The target is a plasmid pRiA4b ORF-3 family protein from uncultured Sneathiella sp.

Target sequence: MNRKIKLKIALKDITPVIWRQVIVSHELTLPELHGVLQGAMEWSDCHLHSFLIDGREYHMPDDEEEIGETDSLDERNYTIGDVLNGVSRFSYYYDFGDNWCHEIDVEESYTDLELHMKAPVCVAGERACPPEDCGGVSGYLEYVDAITNPEHPRHDEMMVWSGPYDPSCFSPSQATHMITAIRTIYQIRG

Starting minibinder: GLVEKLAEIAKNIKDDEQLDETIKELAKKMKELGKETGIDPEEMKKLTKKLVLILIKFYFQIKSQ

Predicted structure:
């Protein structure tokens, strides 16, 4: 019943790879998994998202969307356990303008007897995530070139836009607190 | 301004447990402010997420010094 799984999340098409490892309960709903991914990426959930799992798309319907015109499923009706039976890899898309694609590998599963760690938790990762709204992979690469080179024509513009940014910076504890914060905010009903 | 106030708050946070408590208080205060001002609850949640992420970044920057 109380199974947990380790997921490795990697941003597609960025080198060196920006990645995170998280441990989550298999009872987590897909909207809750979306929140974990937002926290791990240090983003604020200001854009649409979807999951592609075993050939099926899952998304959060908005107030004005007509669902009957697509094959997309309402993610609110599914847990990780419902959708990952036998699945070893799936995709998560965030911000359809910037088109961030995350490849997520299902690495291990645990029972509570095997793992006494609280979930969700970020246990490993590498490199800082791209700033939200930086323009997808190509925009990120231009951003990094500008922000890390004081001689770049757009250096001052980027420093004003994002503040200081260190592409090599990552802390699992910081990512875990970001995850926890997002989940706390979602649990406060308005 | 507001970013400077978040930096001051982060400086006074002693440990990770107090960080979590401070996040809960900030989220509750933002929800109450949204009700008082009539701001759309979903827009208030987006703003709250941004502020809390900034607070966490300041806290960990201070701790890394």

Every structure and outcome here comes from prediction, and no affinity has been measured.

Problem: What does I23V, in the binder's second helix, do to the starting design?

Solution: The modelled interface improves, and this becomes the working design. Valine rests on the target's A181 just as isoleucine does. Elsewhere, the binder's K45 reaches target I185, while its K57 loses a salt bridge to target E42. The smaller side chain may let the helices settle closer, though the contacts offer no clear explanation.

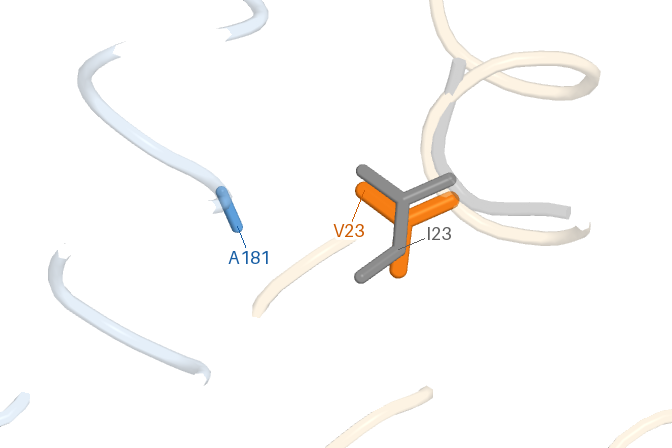
I23V beside A181, with the old side chain in gray, the new one in orange and target residues in blue. Dashes in these pictures mark polar contacts in a single prediction; the text follows the consensus of the predictions, so the two can differ.

Problem: How do K50Y and I56F, both in the binder's third helix, fare together?

Solution: The pair is predicted to weaken binding greatly and is dropped. Position 50 only grazes the target as either residue. F56 keeps isoleucine's contacts with target H177 and M178 and adds A181, but the binder's L19 and K24 come away from target H177 and T184. The bulky ring may wedge the second helix away, although the tyrosine could share responsibility.

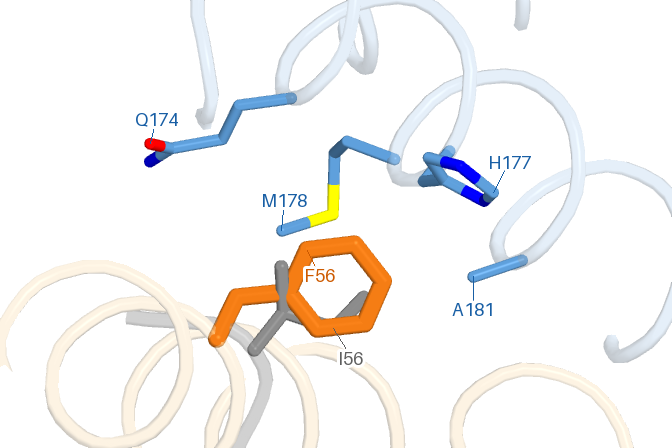
I56F with target Q174, H177, M178 and A181.

Problem: What follows from L19R with K24Q in the second helix?

Solution: This variant is a far poorer predicted binder, so the working design stands. Beforehand, L19 lies against target H177 and K24 against target T184. Afterward, the binder cannot be placed reliably enough to read its contacts. Putting a long, charged arginine where leucine covers a histidine ring is a plausible cause, but the edits are not tested apart.

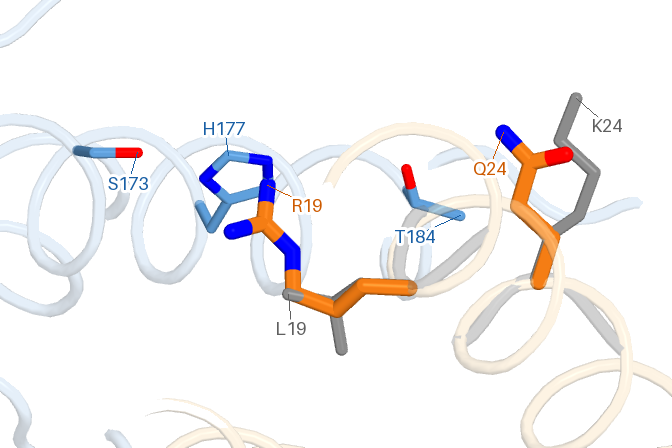
L19R and K24Q laid onto the earlier design's pose, with target S173, H177 and T184.

Problem: What happens with F60S, near the end of the third helix?

Solution: The modelled interface deteriorates, and phenylalanine stays. Its ring spreads across target S173, Q174 and H177, whereas serine reaches only Q174, forming a hydrogen bond. The binder's D16 and Y59 make new contacts with H177, but these apparently cannot replace the ring's broad cover.

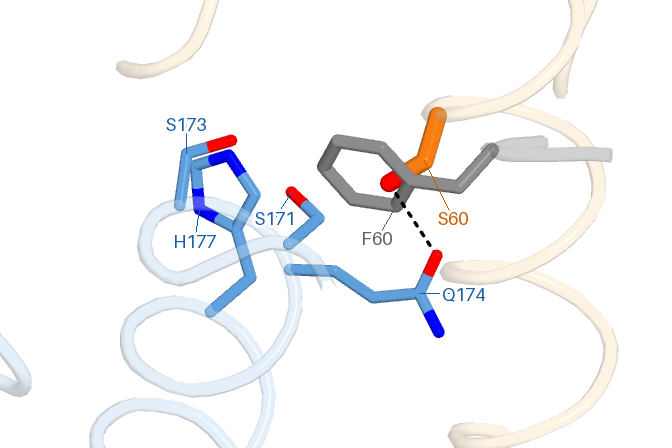
F60S with target S171, S173, Q174 and H177.

Problem: How does the design respond to K24E in the second helix and K45A in the third?

Solution: The calculation favors the pair, and both edits enter the working design. E24 lies on target T184 as the lysine does before it. K45 leans on target I185 and Y186, while alanine just brushes I185 and R189, and the binder's K31 lets go of target R189 and G190. Lost contacts hardly explain a gain. Removing positive charge near R189 may help, though neither edit can be credited alone.

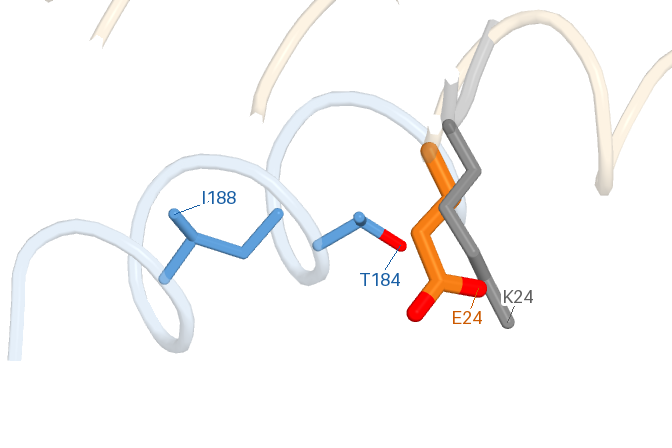
K24E with target T184 and I188.

Problem: What does a carboxylate do at position 60, in F60E?

Solution: It is expected to make a weaker binder and is set aside. Glutamate hydrogen bonds to target S173 and H177 and touches Q174, but gives up the ring's flat contact with H177. Polar groups already bond well with water, so these new bonds probably repay little of the lost nonpolar contact.

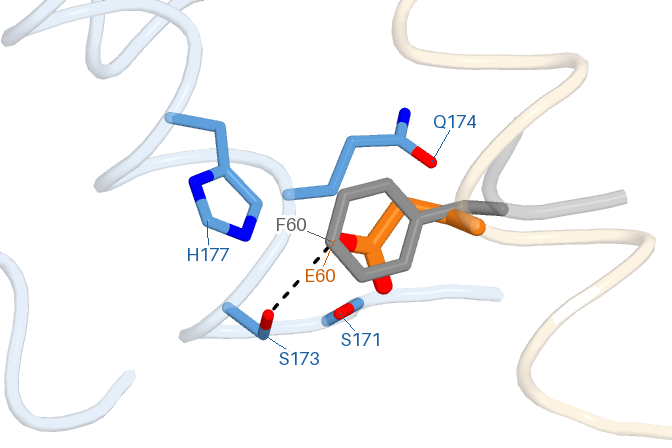
F60E with target S171, S173, Q174 and H177.

Problem: Does a larger nonpolar side chain, A45I, change the prediction?

Solution: The calculation is essentially indifferent, and alanine remains. Isoleucine turns a light touch on target R189 into firmer contact. The binder's K49 also gains hydrogen bonds to target Y186 and the backbone of S44 and D45. Extra contacts around this edge evidently need not improve a design.

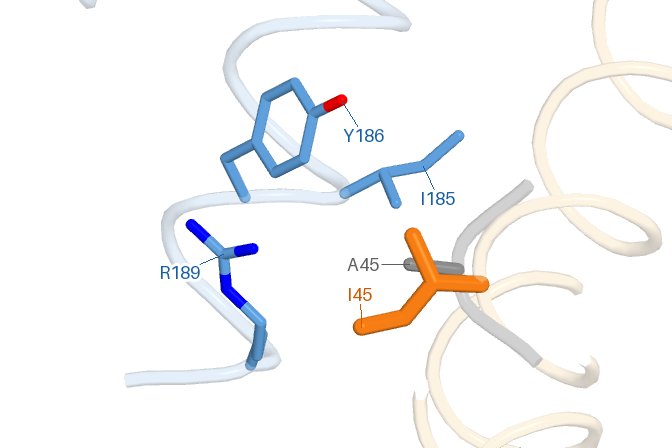
A45I with target I185, Y186 and R189.

Problem: What comes of D16T, early in the second helix?

Solution: Predicted binding is about the same, so the edit is not kept. Threonine sits against target H177 just as aspartate does, suggesting that this contact does not depend on a negative charge.

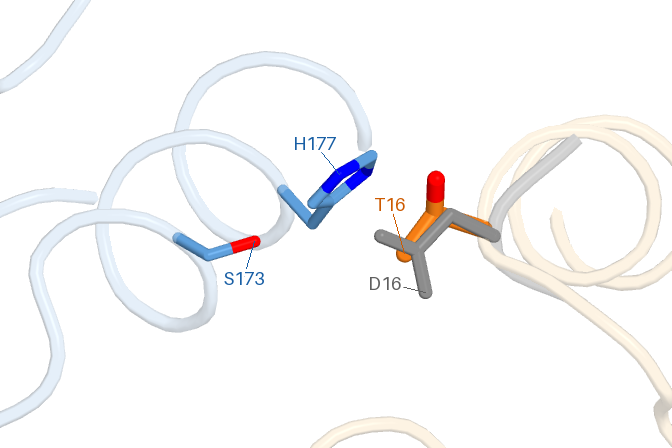
D16T with target S173 and H177.

Problem: What is the effect of K49I, in the middle of the third helix?

Solution: This edit is predicted to strengthen binding and joins the working design. Lysine lies along target S44, D45, I182 and I185, forming a salt bridge with D45. Isoleucine gives up D45, keeps the rest and adds Y186. The binder's A27 and A45 also come to rest on target I185 and Y186, respectively. A largely hydrophobic patch seems to suit a branched hydrocarbon better than a charged chain, even at the price of a salt bridge.

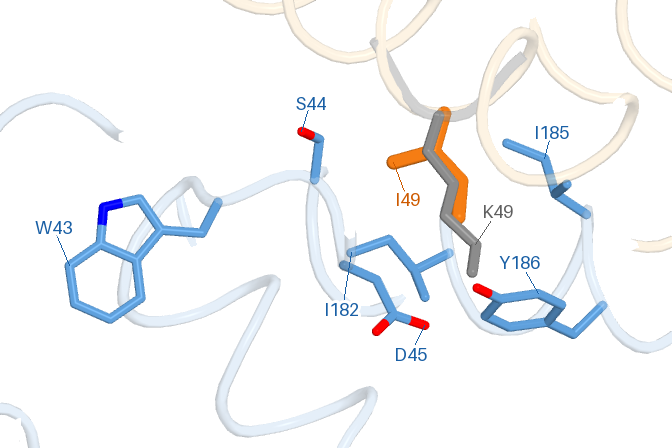
K49I with target W43, S44, D45, I182, I185 and Y186.

Problem: Where does the combination of D16Q and L53M lead?

Solution: The modelled interface holds level, and neither edit is adopted. Q16 adds hydrogen bonds to target S173 and H177. In the third helix, M53 keeps leucine's contacts with target W43, S44 and M178 and extends to E42 and I182. Flexible methionine appears to fit this hollow, but its longer reach brings no net benefit in this pairing.

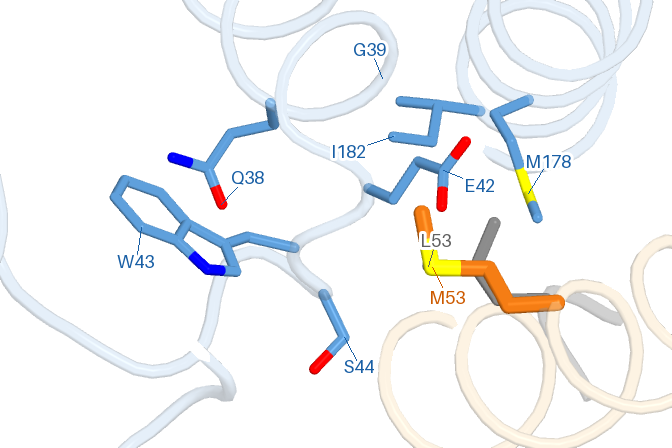
L53M with target Q38, G39, E42, W43, S44, M178 and I182.

Problem: What about D20H in the second helix, together with P41D in the third?

Solution: There is little predicted difference, and the working design carries on unedited. Position 20 trades a glancing contact with target H177 for one with T180, and position 41 skims target R189 either way. Both lie at the margin, which probably explains their tolerance of such different chemistry.

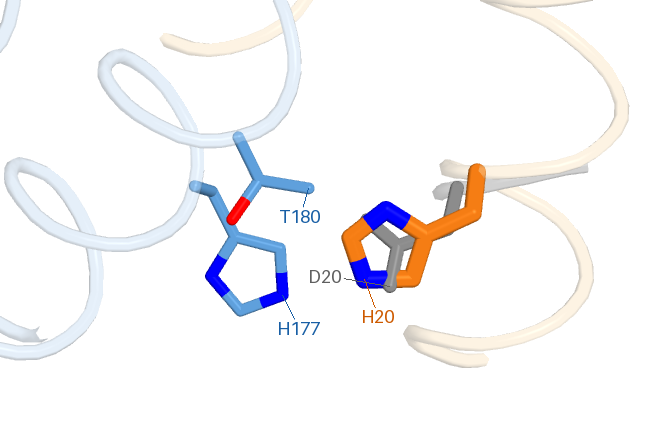
D20H with target H177 and T180.

Problem: How does D16T behave now that the working design contains I49?

Solution: Again the calculation shows no real preference, and aspartate stays. Threonine still touches target H177, which gains a hydrogen bond from the binder's D20 and loses contact with its I56. The neighbors of this histidine seem able to rearrange at little cost.

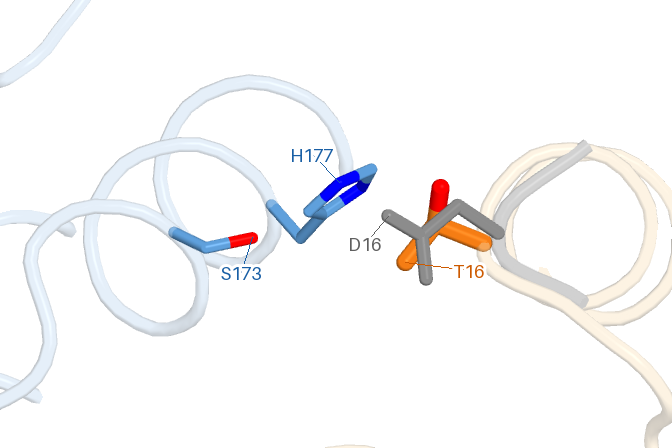
D16T with target S173 and H177.

Problem: What results from P41A and I56Q in the third helix?

Solution: The variant is a comparable predicted binder and is not carried forward. A41 stays at the fringe of target R189. Q56 preserves isoleucine's contacts with target H177 and M178 and hydrogen bonds to their backbone, while the binder's L53 and F60 slip off target W43 and S173. Set beside the step containing I56F, this suggests that position 56 accepts polarity more readily than bulk, though both steps include a second edit.

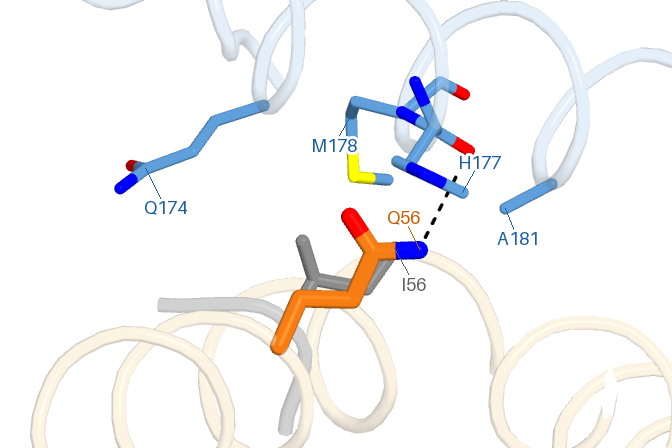
I56Q with target Q174, H177, M178 and A181.

Problem: Does it matter if T48V replaces a hydroxyl with a methyl group in the third helix?

Solution: Expected binding hardly moves, and threonine is retained. The two residues have nearly the same shape and both rest on target I185, so shape probably matters more here than the hydroxyl.

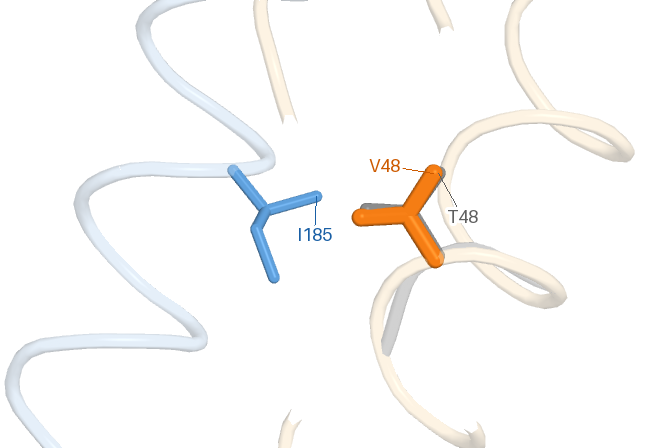
T48V with target I185.

Problem: How do A45T and F60M perform as a pair?

Solution: They leave the modelled interface about as good as before and are not taken up. T45 touches target Y186 and R189, as alanine does in the working design. M60 covers target S173 and Q174 but misses H177. Since serine and glutamate both fare worse here, a sizeable nonpolar side chain may matter more than an aromatic ring or the H177 contact itself.

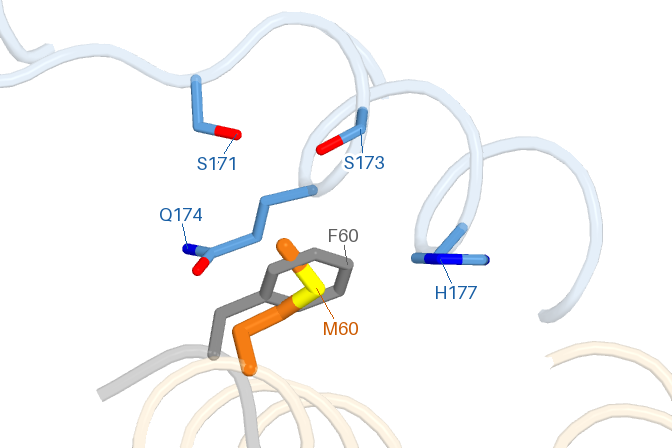
F60M with target S171, S173, Q174 and H177.

Problem: What do A27R and L53V do, with one edit in each contacting helix?

Solution: The calculation disfavors them, and both are discarded. V53 keeps target M178 but falls short of W43 and S44, which leucine and methionine both reach. R27 adds target T184 to alanine's contact with I185, while the binder's V23, E24 and K28 lose target A181, T184 and I188. Valine may underfill its hollow, arginine may pry the second helix away, or both may contribute.

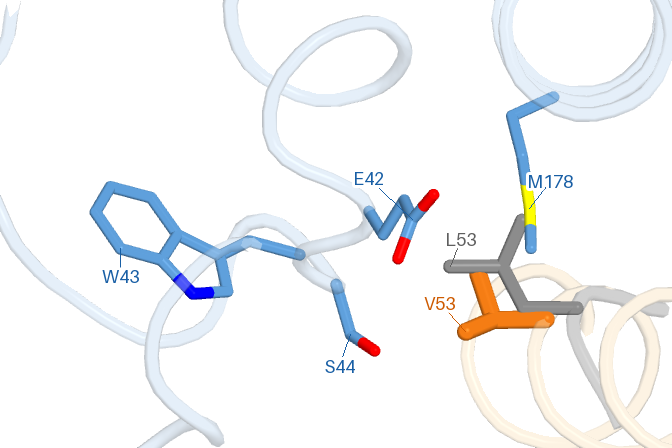
L53V with target E42, W43, S44 and M178.

Problem: What happens when A45E and F60R introduce charges at either end of the third helix?

Solution: The result is a poorer predicted binder, leaving the working design as it is. E45 forms a salt bridge with target R189 but also sits near the like charge of target D45, and the binder's I49 loses target Y186. R60 hydrogen bonds to target S173 and touches Q174, without the ring's contact with H177. This fits the other polar replacements at 60, although repulsion at 45 may also play a part.

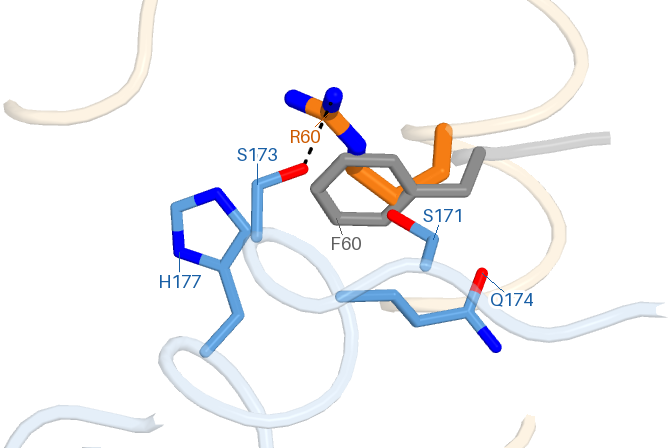
F60R with target S171, S173, Q174 and H177.

The best design overall carries I23V, K24E, K45A and K49I. It is a far better predicted binder than the starting design, and its interface is modelled with confidence.

Final sequence: GLVEKLAEIAKNIKDDEQLDETVEELAKKMKELGKETGIDPEEMAKLTIKLVLILIKFYFQIKSQ

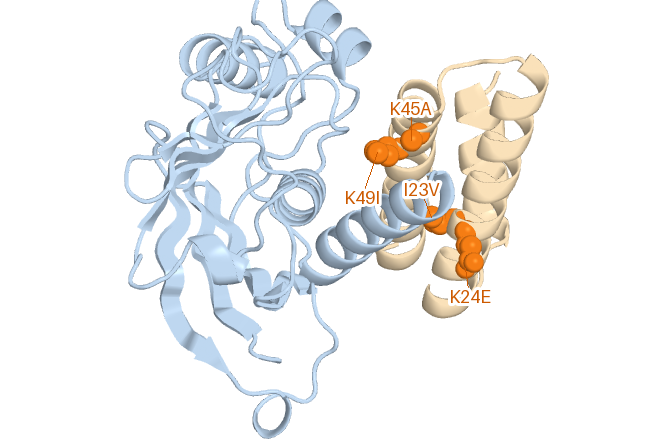
The whole final complex, with the target in pale blue, the binder in pale orange and side chains that differ from the start as orange spheres.

For this target, the predictions favor a mostly nonpolar face laid along its helix from S173 to R189 and the neighboring loop at W43 and S44. The binder's third helix supplies the core. Position 49 does best with isoleucine against target I182, I185 and Y186, with T48 and V52 also covering I185. Position 53 suits leucine or methionine, long enough to reach from target M178 to W43. Position 56 takes a medium-sized residue over target H177 and M178, and position 60 wants a large nonpolar one over S173 and Q174.

In the second helix, the favored arrangement has leucine at 19 on target H177, valine at 23 on A181 and alanine at 27 on I185. Glutamate at 24 and alanine at 45 are favored as a pair, while binder positions 16, 20, 41 and 48 tolerate the replacements tried.

The calculations argue most directly against lysine at 49 and against serine or glutamate at 60. Arginine at 19, 27 or 60, phenylalanine at 56 and valine at 53 also call for caution, though each appears only alongside another edit. Across these steps, well-fitted nonpolar contact is a better guide to predicted binding than added hydrogen bonds or salt bridges.